# Redesigning a nanobody against a Blastocladiales NTF2-related export protein

Target, an NTF2-related export protein from Blastocladiales (possibly one domain of it): MPKEAIRTVIDLAAGAADSFVTSYFKFMDEQRASLRSLYKETSNISWNGTAYAGPAYREFYLSLPATKHVIDAYDAHPVLASATPDGNCCFQIIVHGTVKFANEKHARRFTSTFLLAPTPEQANLHYIANECLRFV

Starting nanobody: QVQLQESGGGLVQAGGSLRLSCKASGIKGEFAMTTWYRQAPGKERELVALIFKNGRTRTVDSVKGRFTISRDNVQNTVYLEMNNLKPEDTAVYYCNAISNYFIILYWGQGTQVTVSS

Predicted structure:
Amino acid sequence: MPKEAIRTVIDLAAGAADSFVTSYFKFMDEQRASLRSLYKETSNISWNGTAYAGPAYREFYLSLPATKHVIDAYDAHPVLASATPDGNCCFQIIVHGTVKFANEKHARRFTSTFLLAPTPEQANLHYIANECLRFV
Amino acid sequence: QVQLQESGGGLVQAGGSLRLSCKASGIKGEFAMTTWYRQAPGKERELVALIFKNGRTRTVDSVKGRFTISRDNVQNTVYLEMNNLKPEDTAVYYCNAISNYFIILYWGQGTQVTVSS
């Protein structure tokens, strides 16, 4: 890709990460059911080593105790092979922080990765294609 | 429905100035990022300038020092001030915005800028 085209998708990834990370964990803590539309039949999630498809993962996280996330750092990179001339692409996002479950005394440290992809029927809307969470 | 509407394009002589506006409707509040792109005939769409929610900006080298992006949150409008315009700046200028939550992209319809020598 030309140098300026690569910079364009890198800047897009930064903006996408800012939007996604701040809202995702806020909703997970405060309005968890609102995340339903981000997970599709084709979404694949590894939650600390346990595999879920999108629908099963929605059921799983709804069953979890209330959470409080503190995000320490995040970063994003475009999947360059997915980039379009309009600046759309898939994004990889990595997040590091802690999560406190209401039934536990101490917060757990975690790292999560997300692959955000354009929705096939509505390319301006991204969904979670892949997610991997690991407690560390 | 969120809509972006560009305005302020037109015909101007080389060395002149224009101010483009990108006004958002159907949403209250800021976007995570707003970007001006341009597309000349027969060319790929390219980034010109962007502004993040926190106010940080970037402009591409070819227009650095000549173009300035800014935002008015009261008017829900992002501006591109274009000075010392050159014929190679001739293009359709589009604004793009990323939603303030999750990842939703919005595009305007474009506004034509033509710079004559």
């Amino acid at each position: 890709m030309p140098k300026e085209a690569i910079r364009t998708v890198i800047d897009l990834a930064a903006g996408a990460a800012d939007s996604f990370v701040t809202s995702y964990f806020k909703f997970m803590d405060e309005q968890r059911a609102s995340l339903r539309s981000l997970y599709k039949e084709t979404s694949n999630i590894s939650w600390n080593g346990t595999a879920y498809a999108g629908p099963a993962y929605r059921e799983f996280y709804l069953s979890l105790p209330a959470t409080k996330h503190v995000i320490d750092a995040y970063d994003a990179h475009p999947v360059l092979a997915s980039a379009t001339p309009d600046g759309n692409c898939c994004f990889q996002i990595i997040v590091h922080g802690t999560v406190k479950f209401a039934n536990e005394k101490h917060a757990r440290r975690f790292t999560s990765t997300f692959l955000l992809a354009p929705t096939p029927e509505q390319a301006n809307l991204h969904y979670i294609a892949n997610e991997c969470l690991r407690f560390v | 429905q969120v809509q972006l509407q560009e305005s302020g394009g037109g015909l101007v002589q080389a060395g002149g100035s224009l101010r483009l506006s990108c006004k958002a409707s159907g949403i209250k509040g800021e976007f995570a990022m707003t970007t001006w792109y341009r597309q000349a005939p027969g060319k790929e769409r390219e980034l010109v300038a962007l502004i993040f929610k926190n106010g940080r900006t970037r402009t591409v080298d070819s227009v650095k020092g000549r173009f300035t992006i800014s935002r008015d949150n009261v008017q829900n409008t992002v501006y591109l001030e274009m000075n010392n315009l050159k014929p190679e700046d001739t293009a359709v200028y589009y604004c793009n915005a990323i939603s303030n939550y999750f990842i939703i992209l919005y595009w305007g319809q474009g506004t034509q800028v033509t710079v004559s020598s």

The site followed a target helix, running from charged Glu4, Arg7 and Asp11, past Leu12, Gly15 and Ala16, to Ser19 and Ser23. Alongside lay hydrophobic target residues, including Phe20, Phe27, Leu35 and Leu38, and the stretch from Asn124 to His126. The nanobody's CDR2 loop and framework faced the charged end, CDR1 met the middle, and CDR3 covered most of the rest.

Numbering is sequential along each chain and follows no antibody scheme. All structures and binding effects here were computed, not measured.

## CDR3 and its neighbours along the helix

Re: Leu50 to Val, Ser99 to Asn and Tyr101 to Asp on the starting binder, the prediction was much looser binding. Originally, Leu50 rested against target Asp11, the backbones of residues 99 and 101 hydrogen-bonded to target Ser19, and the Tyr101 ring lay against target Ser23 and Phe27. The new design could not be placed reliably. A carboxylate may have been a poor neighbour for Phe27, but the three changes could not be judged separately.

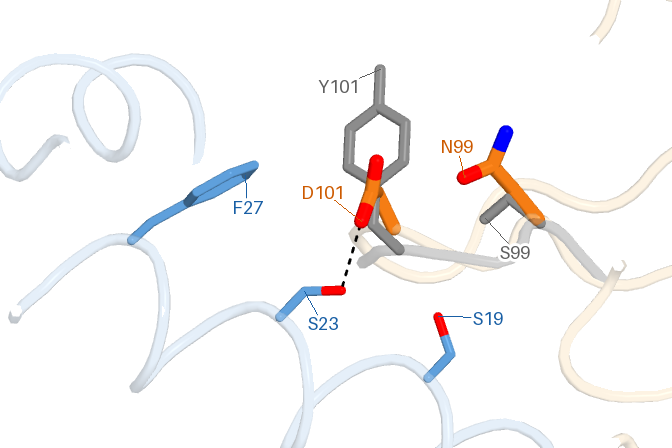
Tyr101 to Asp and Ser99 to Asn, with old side chains in gray, new ones in orange, and target Ser19, Ser23 and Phe27 in blue. Only one of the repeated predictions is pictured each time, with dashes for its possible hydrogen bonds; the description keeps to bonds found in a majority of the models.

The design with Arg58 to His, Ile98 to Glu and Ile103 to Ala was predicted to bind far more loosely than the parent sequence. Arg58 had formed a salt bridge with target Asp11, and Ile98 had covered target Leu12 and Ala16. Ile103 had nestled among target Ala16, Phe20, Phe91, Leu116 and His126. No dependable complex emerged, so the broken salt bridge, a charge on a nonpolar surface and an underfilled pocket all remained possible causes.

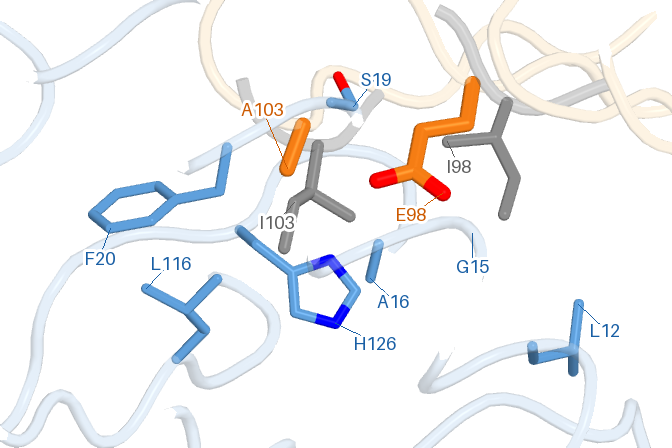
Ile103 to Ala and Ile98 to Glu, near target Leu12, Ala16, Phe20, Leu116 and His126.

Phe102 to Gln, on its own, greatly weakened predicted binding. The binder's ring had sat among target Ser23, Phe27, Leu35 and Leu38. Gln kept a backbone hydrogen bond to target Ser19 but none of that packing, and neighbouring Ile103 lost touch with target Leu116. A flexible polar amide was apparently no substitute for a ring in this largely hydrophobic pocket.

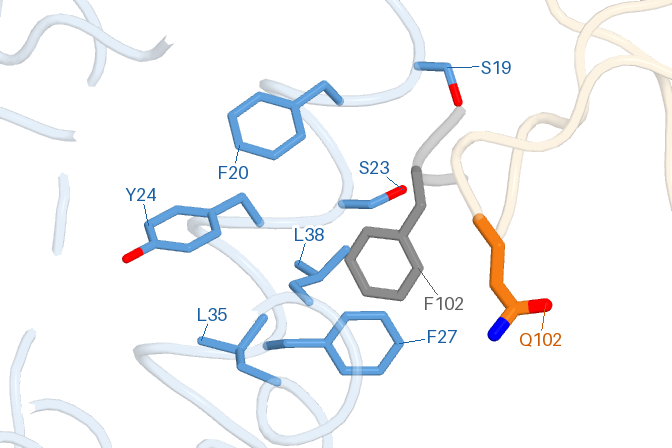
Phe102 to Gln, with target Ser19, Ser23, Phe27, Leu35 and Leu38.

Modelling suggested that, on changing Leu105 to Gly, the binder lost a great deal of affinity. Leu105 had touched target Asn88, Asn124 and His126 while its backbone hydrogen-bonded to Asn124. The Gly design had no trustworthy bound arrangement. Glycine both removes the side chain and loosens the backbone, which may have unsettled that pairing.

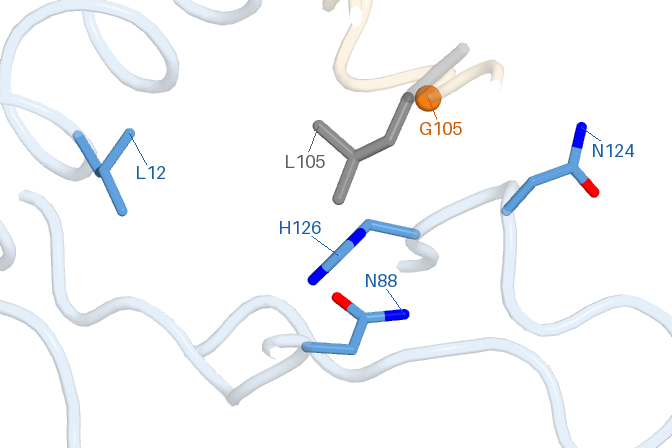
Leu105 to Gly, with target Leu12, Asn88, Asn124 and His126.

With Phe52 to Tyr, Ser99 to Gly and Leu105 to Trp, the modelled interaction benefited, and this design became the parent sequence. Tyr52 stayed against target Ala14 and added a hydrogen bond to Asp11, a natural partner for a hydroxyl. Gly99 kept the backbone bond to target Ser19, although binder Asn100 lost its own. Trp105 preserved the pairing with target Asn124, reached Leu12 and Phe91, and hydrogen-bonded to His126. Framework Tyr37 also gained a bond to the backbone of target Asp86. No single change could be given the credit.

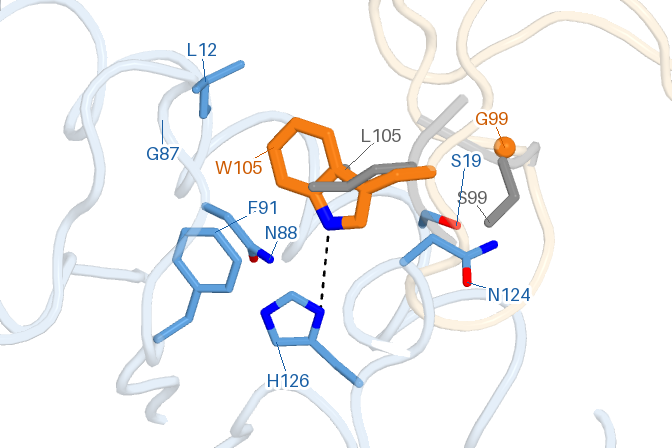
Leu105 to Trp and Ser99 to Gly, with target Leu12, Ser19, Phe91, Asn124 and His126.

## Around target Asp11 and the hydrophobic pockets

As a result of Met33 to Phe, Leu50 to Met and Asn100 to Tyr, predicted affinity fell sharply. In CDR1, Phe33 still touched target Leu12 and Gly15 but gave up Asp11, which Met50 continued to contact. Tyr100 gained backbone bonds to target Ser19 and Ser23 and leaned on Thr22. Elsewhere, binder Arg58 lost a salt bridge with target Glu4, and binder Ile98 left target Gly15. A rigid ring at 33 may have fitted the helix poorly, though it was not tested alone.

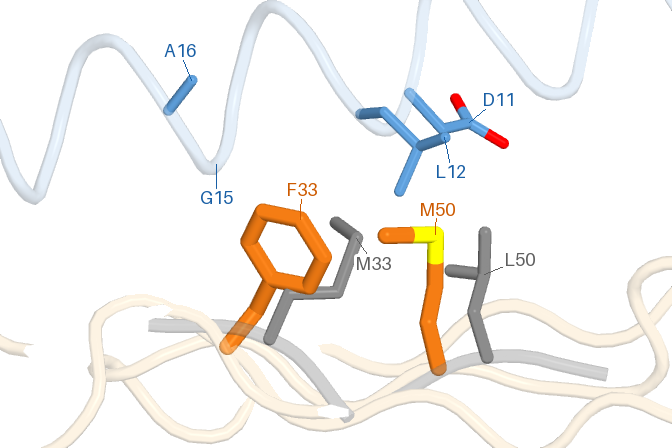
Met33 to Phe and Leu50 to Met, with target Asp11, Leu12, Gly15 and Ala16.

As for Phe102 to Tyr, Ile103 to Ser and Trp105 to Tyr, the binder was predicted to hold the target much more loosely. Tyr102 retained most of the ring's contacts but lost target Tyr24 and the backbone bond to Phe20. Ser103 bonded to target Ala16 and Ser19 while abandoning Phe20, Phe91, Leu116 and His126. Tyr105 kept only target Asn124. The new polar bonds seemingly could not repay so much lost hydrophobic packing.

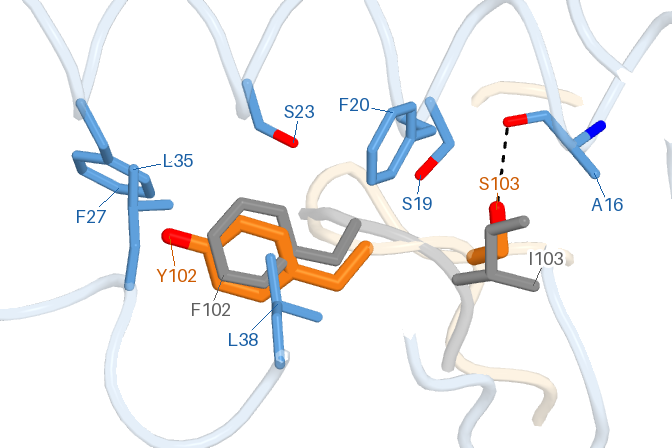
Phe102 to Tyr and Ile103 to Ser, with target Ala16, Phe20, Ser23, Phe27 and Leu38.

The single change Leu50 to Phe came out far looser than the parent sequence in the prediction. Both side chains lay against target Asp11, but the surroundings adjusted: binder Leu47 reached target Leu12, while binder Arg58 lost its salt bridge with target Glu4. The larger ring may have crowded this part of CDR2, although the contacts did not clearly explain so large a loss.

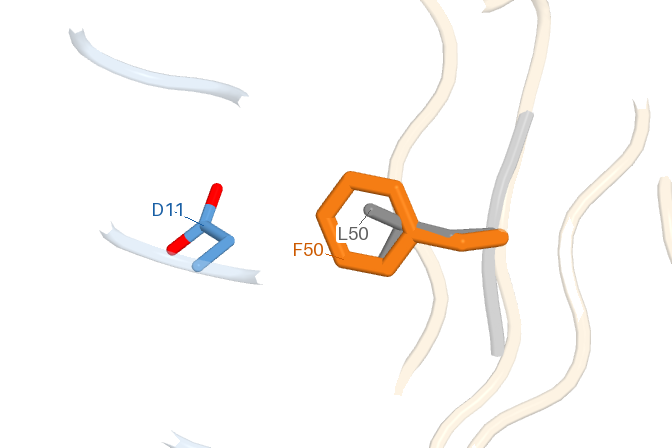
Leu50 to Phe, beside target Asp11.

Together, Met33 to Arg, Tyr52 to Phe and Phe102 to Tyr weakened computed binding. Arg33 formed a salt bridge with target Asp11 but left Leu12, and Phe52 lacked the hydroxyl to bond with Asp11. The binder shifted, taking Tyr102 away from target Ser23 and Phe27 to lie against Ser37, Leu38 and Leu125. The new charge pair thus came with a rearranged interface, for which no one change could be blamed.

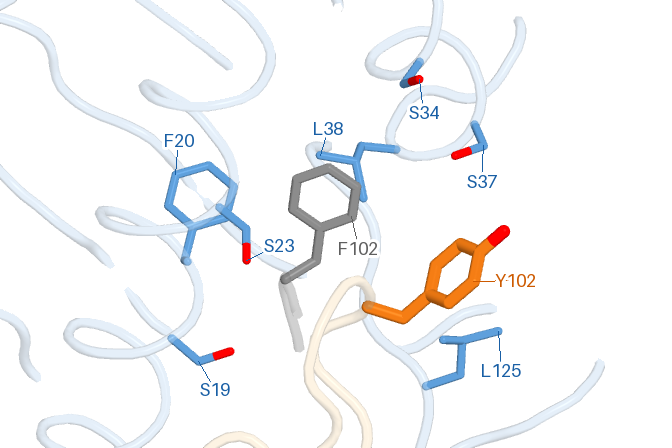
Phe102 to Tyr, with target Ser23, Ser37, Leu38 and Leu125.

Modelling suggested that Met33 to Ala cost the binder much of its affinity. Met33 had spanned target Asp11, Leu12 and Gly15, whereas Ala made no lasting contact. Binder Ile98 also lost target Gly15, and binder Arg58 lost its bridge to target Glu4. A glycine leaves a shallow spot on a helix, and the long, flexible Met probably filled it in a way a methyl group could not.

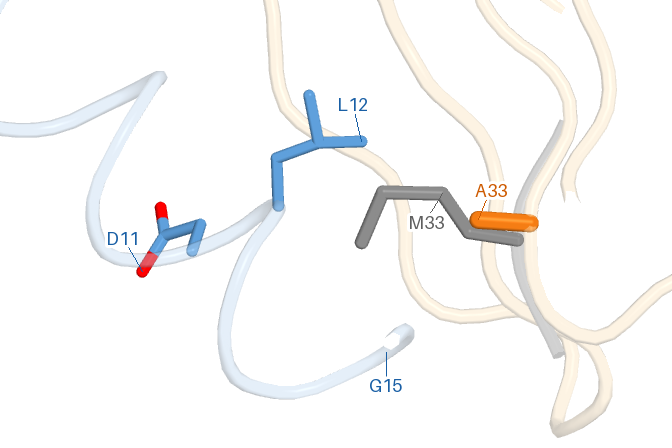
Met33 to Ala, with target Asp11, Leu12 and Gly15.

## CDR3 between target Phe27 and Asn124

The predicted interaction suffered with Ile103 to Pro. Proline kept the backbone bond to target His126 and still touched that residue and Phe20, but it no longer reached Ala16, Phe91 or Leu116. Its compact ring probably filled too little of the pocket, even with the backbone pairing intact.

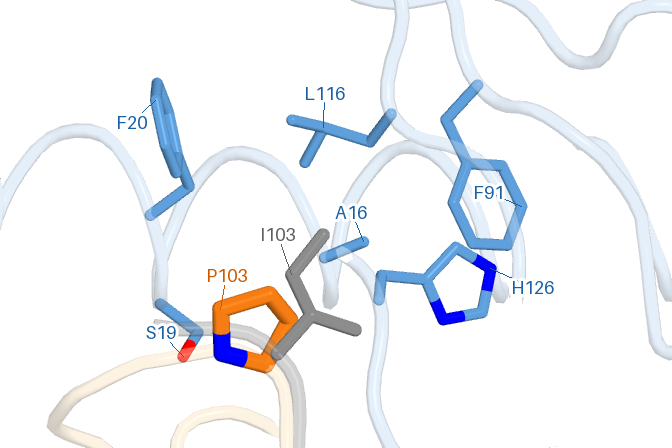
Ile103 to Pro, with target Ala16, Phe20, Phe91, Leu116 and His126.

As a result of Tyr101 to Arg, the binder gained predicted affinity, and the change joined the parent sequence. Like Tyr, Arg lay against target Phe27 and bonded through its backbone to Ser19. Arginine's long chain and flat guanidinium group can both sit well against an aromatic ring. Still, no new salt bridge appeared, and the unchanged contacts left the gain unexplained.

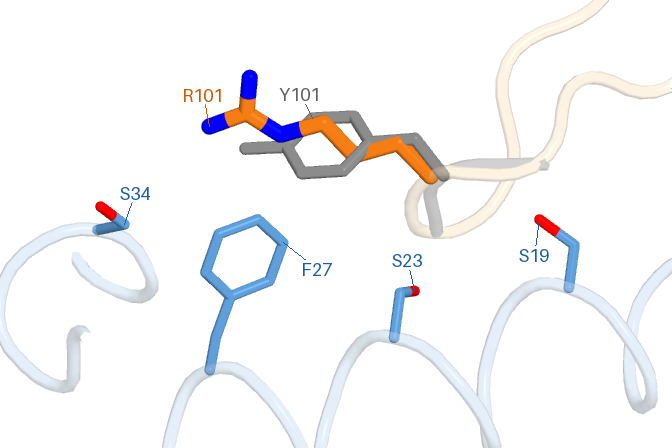
Tyr101 to Arg, with target Ser19, Ser23, Phe27 and Ser34.

Re: Gly99 to Tyr, Arg101 to Gln and Ile103 to Leu, the model indicated looser binding. Tyr99 kept the backbone bond to target Ser19, while Gln101 lost its own but stayed against Phe27. Leu103 traded target Ala16 for Leu38. The pocket may have been sensitive to side-chain branching, but giving up Arg101 or adding bulk at 99 could also have been responsible.

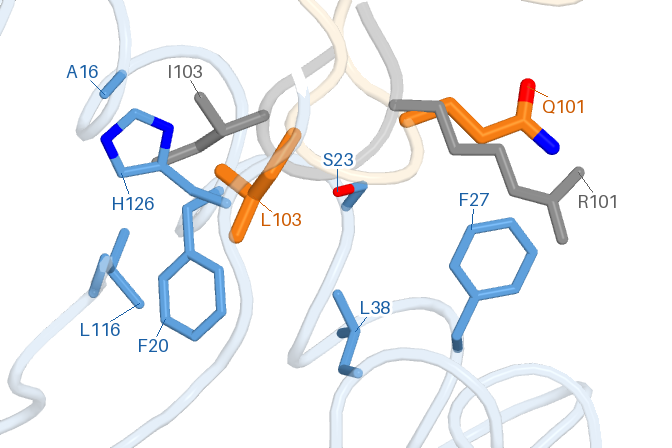
Ile103 to Leu and Arg101 to Gln, with target Ala16, Phe20, Phe27 and Leu38.

The single change Trp105 to Thr came out tighter than the parent sequence in the prediction and was carried forward. Thr gave up the indole's packing, including that against target Leu12 and Phe91, along with the hydrogen bond to His126. Only the backbone bonding to target Asn124 remained. Read alongside the Gly design, this suggested that backbone shape mattered more here than bulk, since β-branched Thr favors an extended chain.

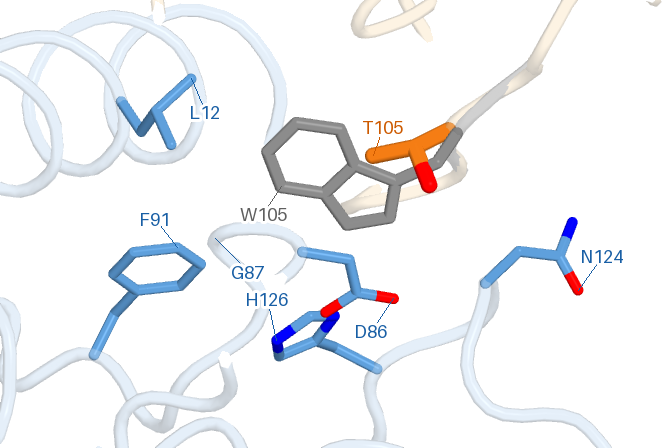
Trp105 to Thr, with target Leu12, Gly87, Phe91, Asn124 and His126.

Phe102 to Asn severely weakened predicted binding. Asn only grazed target Ser19, Ser23 and Leu38, losing the backbone hydrogen bonds as well as the ring's contacts with target Tyr24, Phe27 and Leu35. As with Gln, a polar amide appeared unable to fill this pocket.

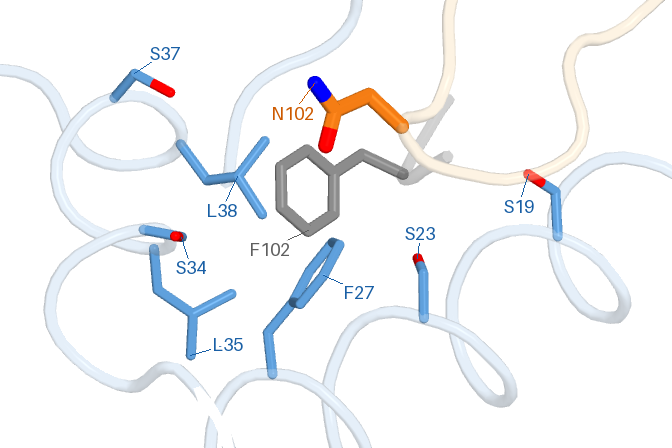
Phe102 to Asn, with target Ser19, Ser23, Phe27, Leu35 and Leu38.

## The interface as a whole

The best design overall carried Phe52 to Tyr, Ser99 to Gly, Tyr101 to Arg and Leu105 to Thr. It was predicted to bind far better than the starting nanobody, with a confidently modelled interface.

Final sequence: QVQLQESGGGLVQAGGSLRLSCKASGIKGEFAMTTWYRQAPGKERELVALIYKNGRTRTVDSVKGRFTISRDNVQNTVYLEMNNLKPEDTAVYYCNAIGNRFIITYWGQGTQVTVSS

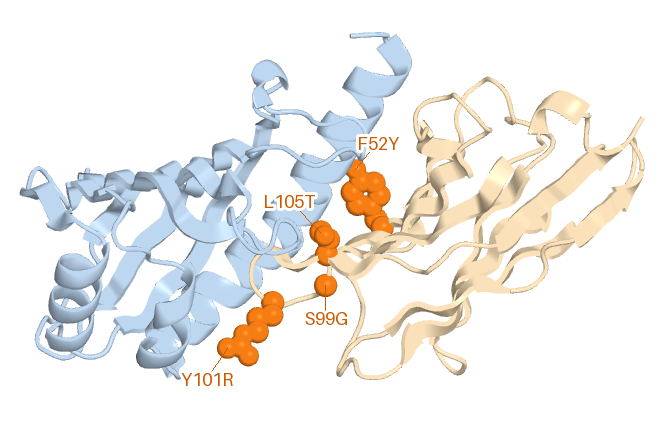
The whole final complex, with the target in pale blue, the binder in pale orange and side chains that differ from the start as orange spheres.

The predictions favored a hydrophobic core in CDR3: Phe102 against target Tyr24, Phe27, Leu35 and Leu38, and Ile103 among target Ala16, Phe20, Phe91 and Leu116. Backbone hydrogen bonds to target Ser19, Ser23, Asn124 and His126 flanked that core. Arg was preferred to Tyr at binder position 101, and compact Thr to Trp at 105.

Along the helix, they favored long, flexible Met at binder position 33 and Leu at 50, with Ile98 retained over target Leu12. Binder Tyr52, Arg56 and Arg58 gave target Asp11 its polar and charged partners, although their individual contributions, like that of Gly99, were never isolated.

The clearest things to avoid in the binder, by these predictions, were polar amides at 102, Pro at 103, Gly at 105, Ala at 33 and Phe at 50. Acidic residues at 98 or 101 and small ones at 103 were also suspect, but were seen only alongside other changes.